The target is a bacterial DinB-like domain-containing protein.

Target sequence: MGAGFHVNDADRALLRQLRTLLLHLHKTLIDWQREEYELDHGTLQTTHLLQVIFNDEAFAWLRSMSGLIVRIDEALETRGQAPHKGGPYDAKGGPYEEPSIAPLVAQARELASPAAGSVYAERYHAALQELPEAVLAHRDLVTLLKLHNPPASA

Starting minibinder: MPMDPDEQEFWELIIEYWRAYRRLQRLTGAAGFFPFRDGGDPDAAIAAARAHLRRLYDRLVDVYDRIEREEAA

Here is the predicted structure of the unmutated complex.
């Protein structure tokens, strides 16, 4: 039952491993940002804390990692049903369905080795300097990405 | 190091929340907003997506409070 885009078994396994590592790293980084936030603002009640995590500018640098994890989930849940139709739900920008996992892996690589000078890069590297757990999660992520590095460089 | 099952559930719900948020954002064209807005939704699909997001948020609060109680004990 192959129809349009279909992620093969090896690619699905890679996406699951990537998701697991990104989830761990994401949790570690959010916990770290929360601790800094609570040092400045006091301990927050759960409902307020969640609103801050989702909406406050202090957590904005983490939203690209959150978005990548969501995109990976969407790719893992796409099955051989009515695949990749440029659906009527799409306003205008065209379909956002991906025919391969390469863009997801590229985004993960970019987040794990961010370009100098961005807010994300500065905060990511600060976290690696302060958090042994982040260093371990980072190394696992980089190791996975190196094992699946495509030979073609653009 | 495997996450505790309750922490795993919480972080899976965080991702489900952002996934539902992205769907709502695509339906409404809105950006960077809190999903609990008053004033009625113009479309049943938008209303359903917002209701789903609210249910996920409520579940997040419940799971997090459970985790916090267990750690305090």
């Amino acid at each position: 039952m192959g129809a349009g885009f279909h992620v093969n078994d090896a690619d699905r396994a890679l996406l699951r491993q990537l998701r697991t590592l990104l989830l761990h790293l994401h949790k570690t980084l959010i916990d770290w940002q929360r601790e800094e936030y609570e040092l400045d603002h006091g301990t927050l009640q759960t409902t307020h804390l969640l609103q801050v995590i989702f909406n406050d500018e202090a957590f904005a640098w983490l939203r690209s990692m959150s978005g990548l994890i969501v995109r990976i989930d969407e790719a893992l849940e796409t099955r051989g049903q009515a695949p990749h139709k440029g659906g009527p739900y799409d306003a205008k920008g065209g379909p956002y369905e991906e025919p391969s996992i390469a863009p997801l892996v590229a985004q993960a690589r970019e987040l794990a080795s961010p370009a100098a000078g961005s807010v994300y890069a500065e905060r990511y590297h600060a976290a690696l300097q302060e958090l042994p757990e982040a260093v371990l999660a980072h190394r696992d992520l980089v190791t996975l990405l190196k094992l699946h590095n495509p030979p073609a460089s653009a | 190091m495997p996450m505790d099952p309750d922490e795993q559930e919480f972080w899976e719900l965080i991702i489900e929340y952002w996934r539902a948020y992205r769907r709502l954002q695509r339906l409404t064209g809105a950006a960077g907003f809190f999903p609990f807005r008053d004033g009625g939704d113009p479309d049943a699909a938008i209303a359903a997506a917002r209701a789903h997001l609210r249910r996920l948020y409520d579940r997040l609060v419940d799971v997090y409070d459970r985790i916090e109680r267990e750690e305090a004990a």

All structures here are computer models, and every binding outcome is predicted from them rather than measured.

## Mutant 1

Changing the binder's R to M at position 22 and R to L at position 26 weakens the modelled interaction. Both helix 1 arginines form salt bridges with target E74, and R22 also touches target V70. Neutral replacements cannot keep those bridges, a possible cause, though the mutant's placement is uncertain.

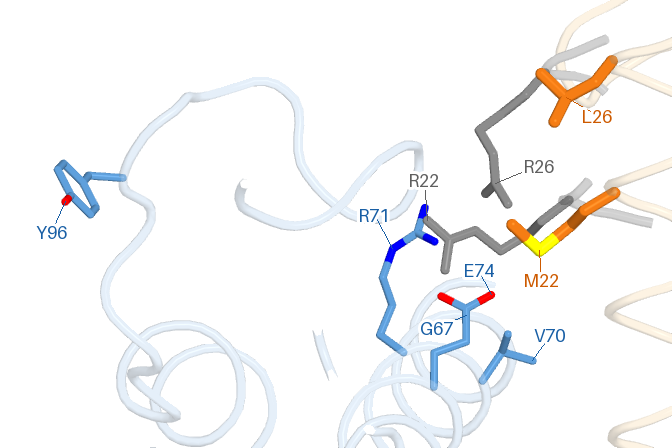
R to M at 22 and R to L at 26 near target V70 and E74, with old side chains gray, new ones orange and target residues blue. Dashes in these pictures mark polar contacts in a single prediction; the discussion ignores those that don't recur across predictions.

## Mutant 2

With F to Y at position 10 and Y to W at position 17, computed binding goes down sharply. The original helix 1 rings rest on target L50 and F54, respectively. An added hydroxyl or a larger ring may fit this nonpolar surface poorly, but no reliable complex emerges to show which.

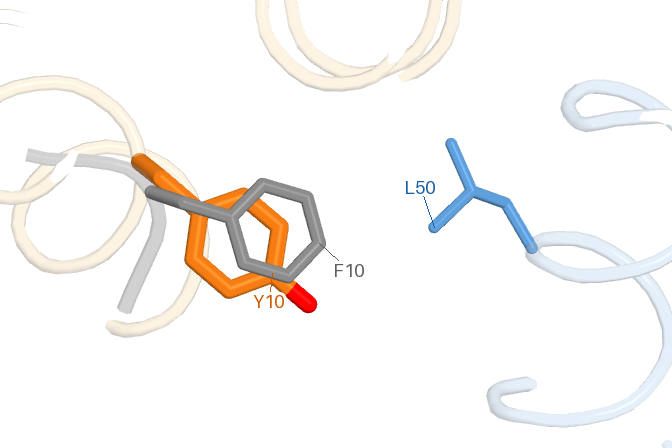
F to Y at 10, beside target L50.

## Mutant 3

M to F at position 3, with Y to L at position 17, makes binding less likely, by the model. M3, in the opening loop, lies against target L23, H24 and K27, while Y17 meets target F54. Both replacements are hydrophobic, so shape may be the problem, although their positions are unresolved.

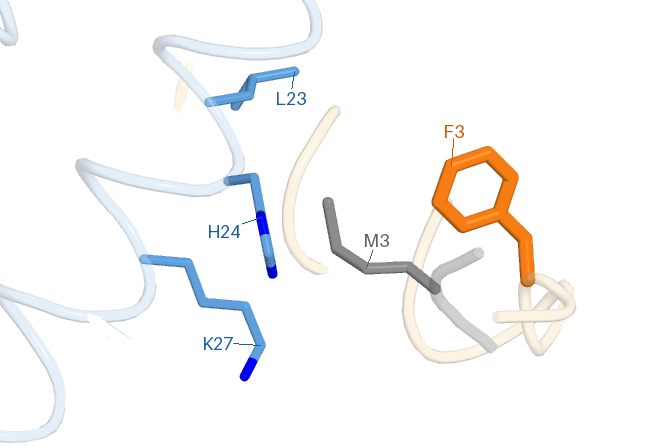
M to F at 3, with target L23, H24 and K27.

## Mutant 4

After F to M at position 10 and Y to E at position 64, the modelled interface deteriorates greatly. Y64, on helix 2, hydrogen-bonds to target R34 and covers T46 and L49. The model cannot place the mutant, but a charge near L49 or the loss of F10's ring on target L50 could be costly.

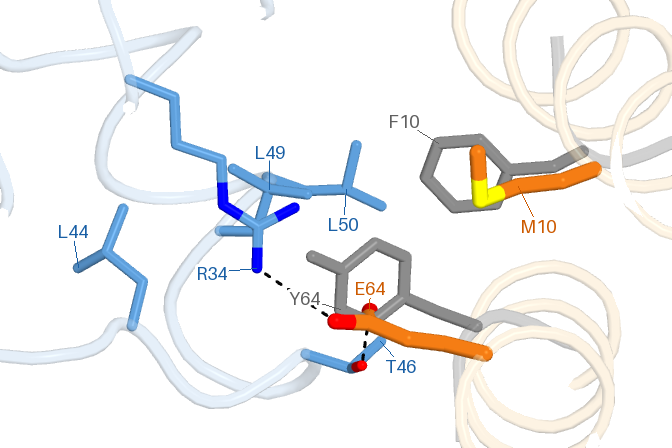
Y to E at 64 and F to M at 10, with target R34, T46, L49 and L50.

## Mutant 5

Pairing M to F at position 3 with Y to M at position 64 lowers computed binding. Methionine cannot reproduce Y64's hydrogen bond to target R34. However, F3 also appears in mutant 3 and may contribute to both declines, and the binding geometry is again uncertain.

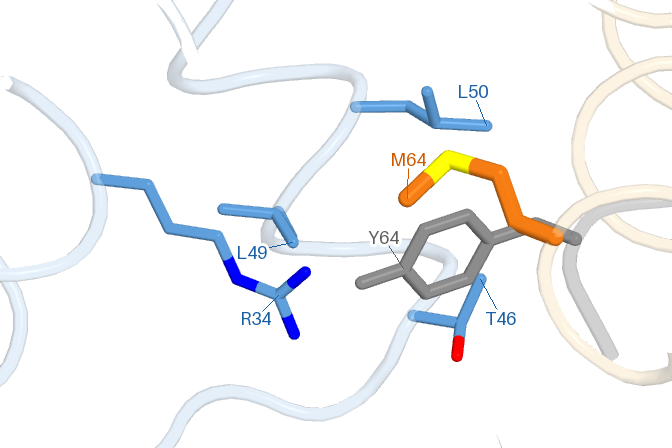
Y to M at 64, near target R34, T46 and L49.

## Mutant 6

The mutations I to T at position 15 and F to L at position 34 weaken the modelled interaction. I15 sits against target L23, I69 and V70, whereas loop residue F34 has no lasting target contact. Smaller, polar threonine is the likelier cause, though no dependable complex supports this and position 34 could affect folding.

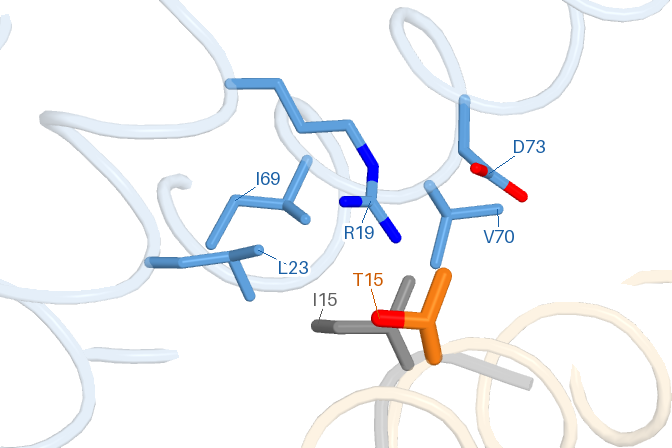
I to T at 15, with target L23, I69 and V70.

## Mutant 7

With only I to L at position 14, the design is less likely to bind, by the model. Either side chain touches target F54. Binder I15 and R19 gain contacts with target D73, while M3 loses target L23. Different branching may shift helix 1, but the contacts do not clearly explain the decline.

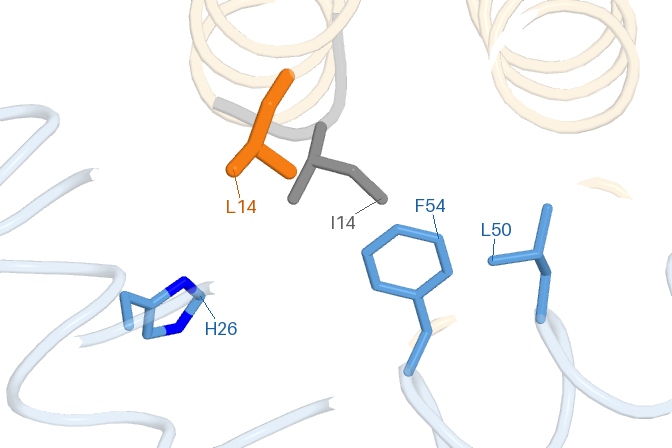
I to L at 14, beside target F54.

## Mutant 8

Computed binding falls steeply with E to V at position 12 and R to E at position 19. Binder E12 forms a salt bridge with target R19, and the binder's own R19 forms one with target E77. Neither bridge is possible in the mutant, which has no settled placement. Its new glutamate is probably also repelled by the acidic patch around E77.

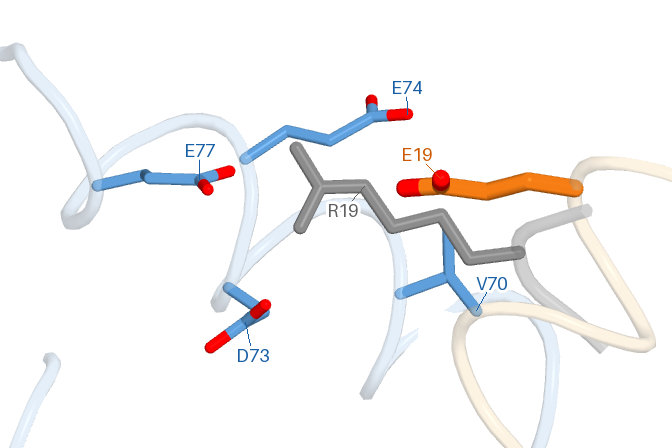
R to E at 19, near target V70, D73, E74 and E77.

## Mutant 9

Y to H at position 57 makes the modelled interface deteriorate. Y57, on helix 2, hydrogen-bonds to the target backbone at T47 and Q51 and touches T47, L50, Q51 and F54. Histidine keeps only the packing on T47 and L50, and binder L60 and V61 also lose contacts. Tyrosine's reach and hydroxyl appear to steady this helix.

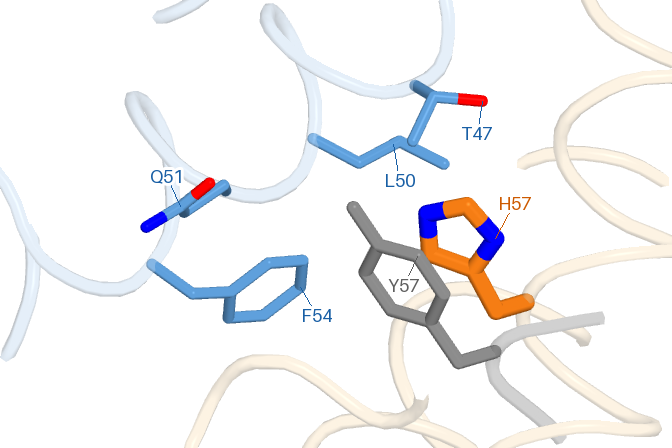
Y to H at 57, with target T47, L50, Q51 and F54.

## Mutant 10

A single mutation, W to E at position 11, leaves the design much less likely to bind, by the model. W11 spreads across target L23, K27 and I30. The mutant cannot be positioned reliably, but a possible attraction to K27 seems a poor exchange for that hydrophobic cover.

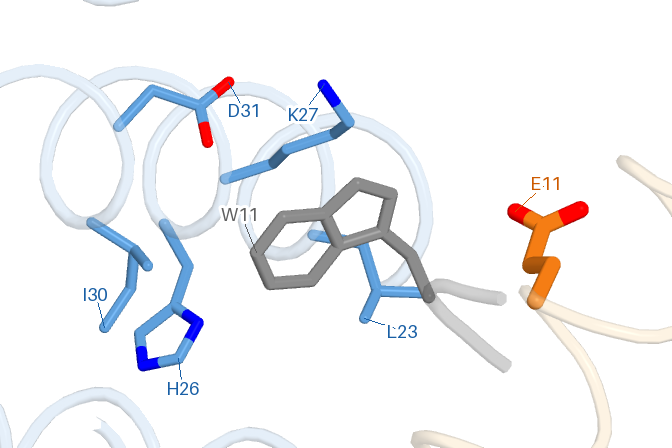
W to E at 11, facing target L23, K27 and I30.

## Mutant 11

With R to K at position 54 and Y to H at position 64, the modelled interaction gets stronger. Both mutations carry forward in the best design so far.

Position 54 has no persistent target contact either way. H64 still lies against target T46 and L49 but hydrogen-bonds to T46 instead of R34, and binder L60 gains target L50. The compact ring may seat helix 2 better, though its effect is not isolated. Binder R22 and R26 lose their bridges to target E74, so these appear dispensable here.

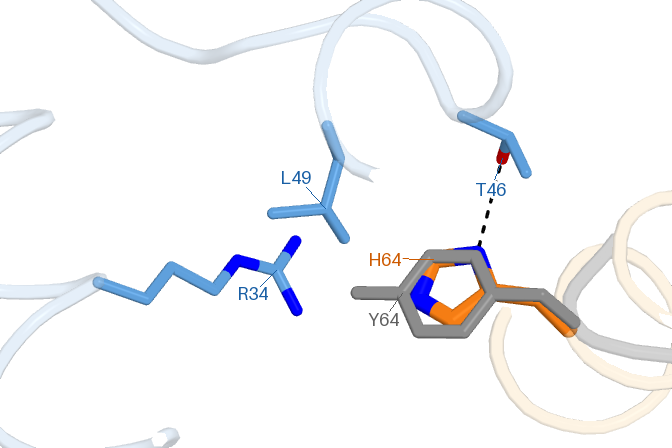
Y to H at 64, with target R34, T46 and L49.

## Mutant 12

F to L at position 10 and E to D at position 12 send computed binding far below the best design so far. Leucine removes the ring from target L50, and shorter aspartate may not reach target R19. The model finds no convincing arrangement. Every replacement of F10 accompanies a large drop, but always with a second mutation.

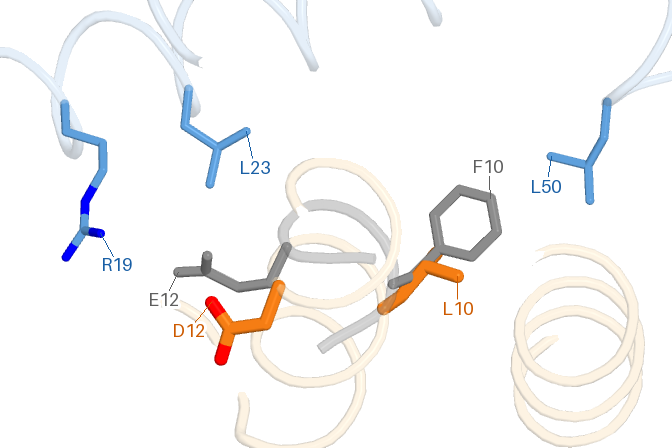
E to D at 12 and F to L at 10, with target R19, L23 and L50.

## Mutant 13

Introducing W to T at position 11 and W to S at position 18 weakens the modelled interaction. T11 keeps target L23 and K27 but loses H26 and I30. W18 lies against target F54, R63 and S66, whereas serine only grazes F54 and S66. The small side chains probably leave too much surface uncovered.

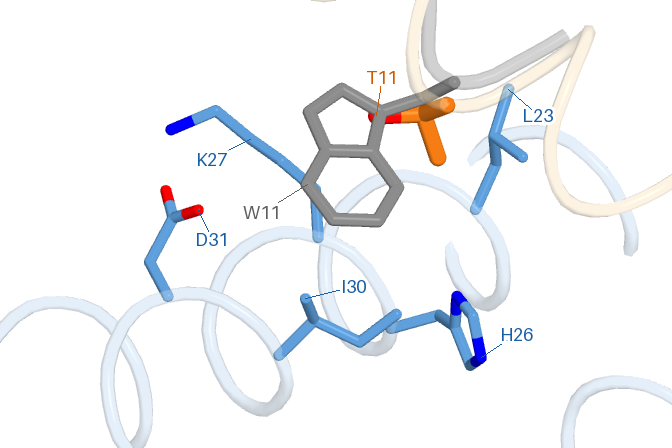
W to T at 11, near target L23, H26, K27 and I30.

## Mutant 14

The modelled interface improves with W to F at position 18 and E to R at position 68, and this becomes the best design so far. F18 keeps tryptophan's contacts with target F54, R63 and S66. Position 68 goes from brushing target R34 to brushing L44 and T46. These contacts explain little of the gain, which could come from either mutation.

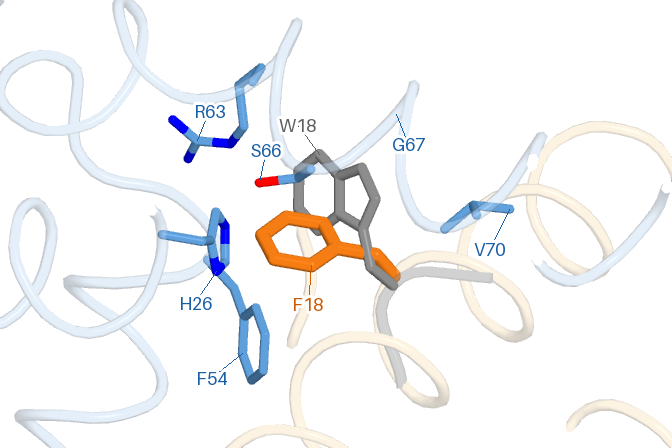
W to F at 18, with target F54, R63 and S66.

## Mutant 15

I to V at position 14, together with F to E at position 18, brings computed binding down. V14 still touches target F54. E18 hydrogen-bonds to target S66 but gives up the ring's packing, which one polar bond probably cannot replace. The shorter valine may also contribute.

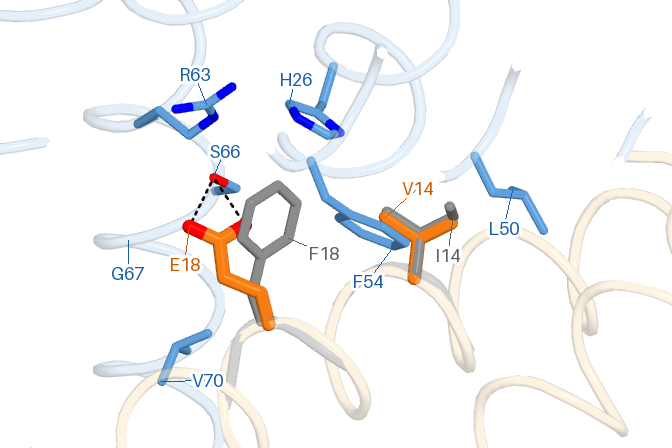
F to E at 18 and I to V at 14, with target F54, R63 and S66.

## Mutant 16

With W to F at position 11 alone, the design is more likely to bind, by the model, and becomes the best design so far. F11 keeps target K27 and I30 while releasing L23. Binder E7 gains a salt bridge with K27, and H64 regains target L49, lost in mutant 14. The smaller ring may preserve hydrophobic cover while letting its neighbors settle.

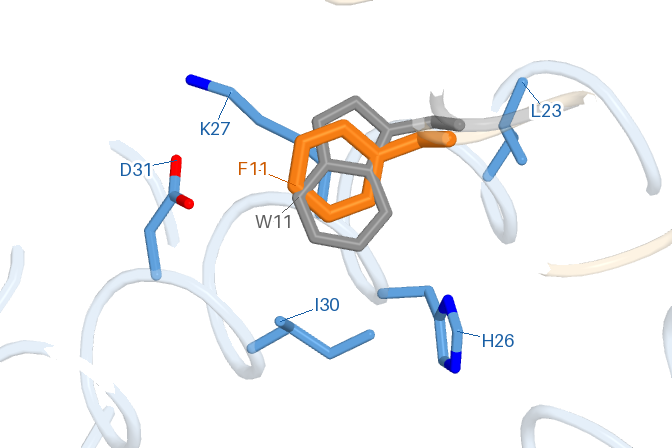
W to F at 11, among target L23, K27 and I30.

## Mutant 17

The modelled interaction gets much weaker with E to D at position 7 and I to K at position 14. E7 pairs with target K27 despite lying near the like-charged D31, and aspartate may be too short to do so. Lysine brings a charge to the nonpolar contact with target F54. Either could matter, as the mutant's placement is unreliable.

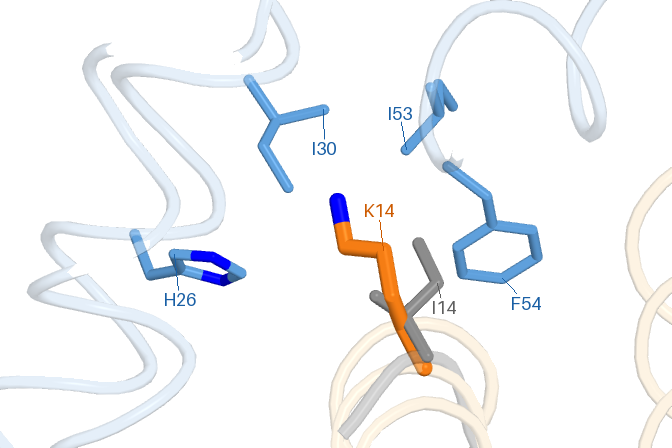
I to K at 14, overlaid on the earlier design's pose, near target I30, I53 and F54.

## Mutant 18

Y to I at position 17 and V to I at position 61 leave computed binding about the same, and neither is kept. I17 still meets target F54, while position 61 retains target T46 and trades T47 for L50. Both sites seem to tolerate isoleucine, unless opposing effects cancel.

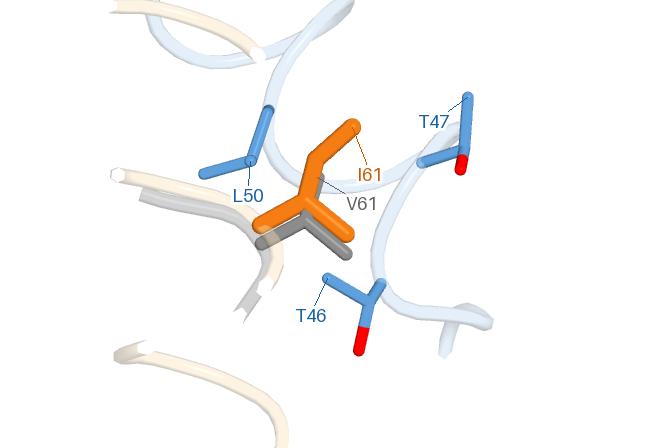
V to I at 61, with target T46, T47 and L50.

## The resulting design

Mutant 16 is best overall, with a confidently modelled interface and much stronger predicted binding than the start. It carries W to F at positions 11 and 18, R to K at 54, Y to H at 64 and E to R at 68. In this complex, binder R68 forms a salt bridge with target E38 and a hydrogen bond to the backbone of L44.

Final sequence: MPMDPDEQEFFELIIEYFRAYRRLQRLTGAAGFFPFRDGGDPDAAIAAARAHLKRLYDRLVDVHDRIRREEAA

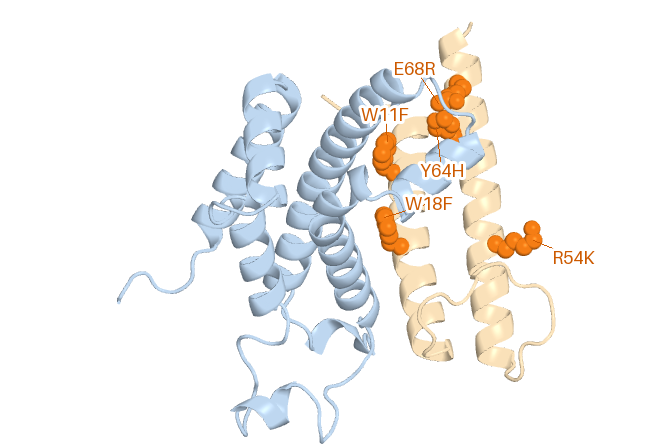
The final complex, with the target pale blue, the binder pale orange and side chains that differ from the start as orange spheres.

## What this target wants

The predictions favor a hydrophobic core. Binder F10, I14, Y17, F18 and L60 cover target L50 and F54, F11 meets target K27 and I30, and I15 meets target I69 and V70. Phenylalanine suffices at 11 and 18, and isoleucine does better than leucine at 14. On helix 2, the favored residues combine packing with hydrogen bonding: Y57 at the target's T47 backbone and H64 at T46.

Around this core, the models favor long, complementary charges: binder E7 for target K27, E12 for target R19, R19 for target E77 and R68 for target E38. They disfavor charged or small polar residues in the core, and shortened or reversed charges at its edge. Most of these preferences rest on paired mutations, so the firmest are those tested alone: F11, I14 and Y57.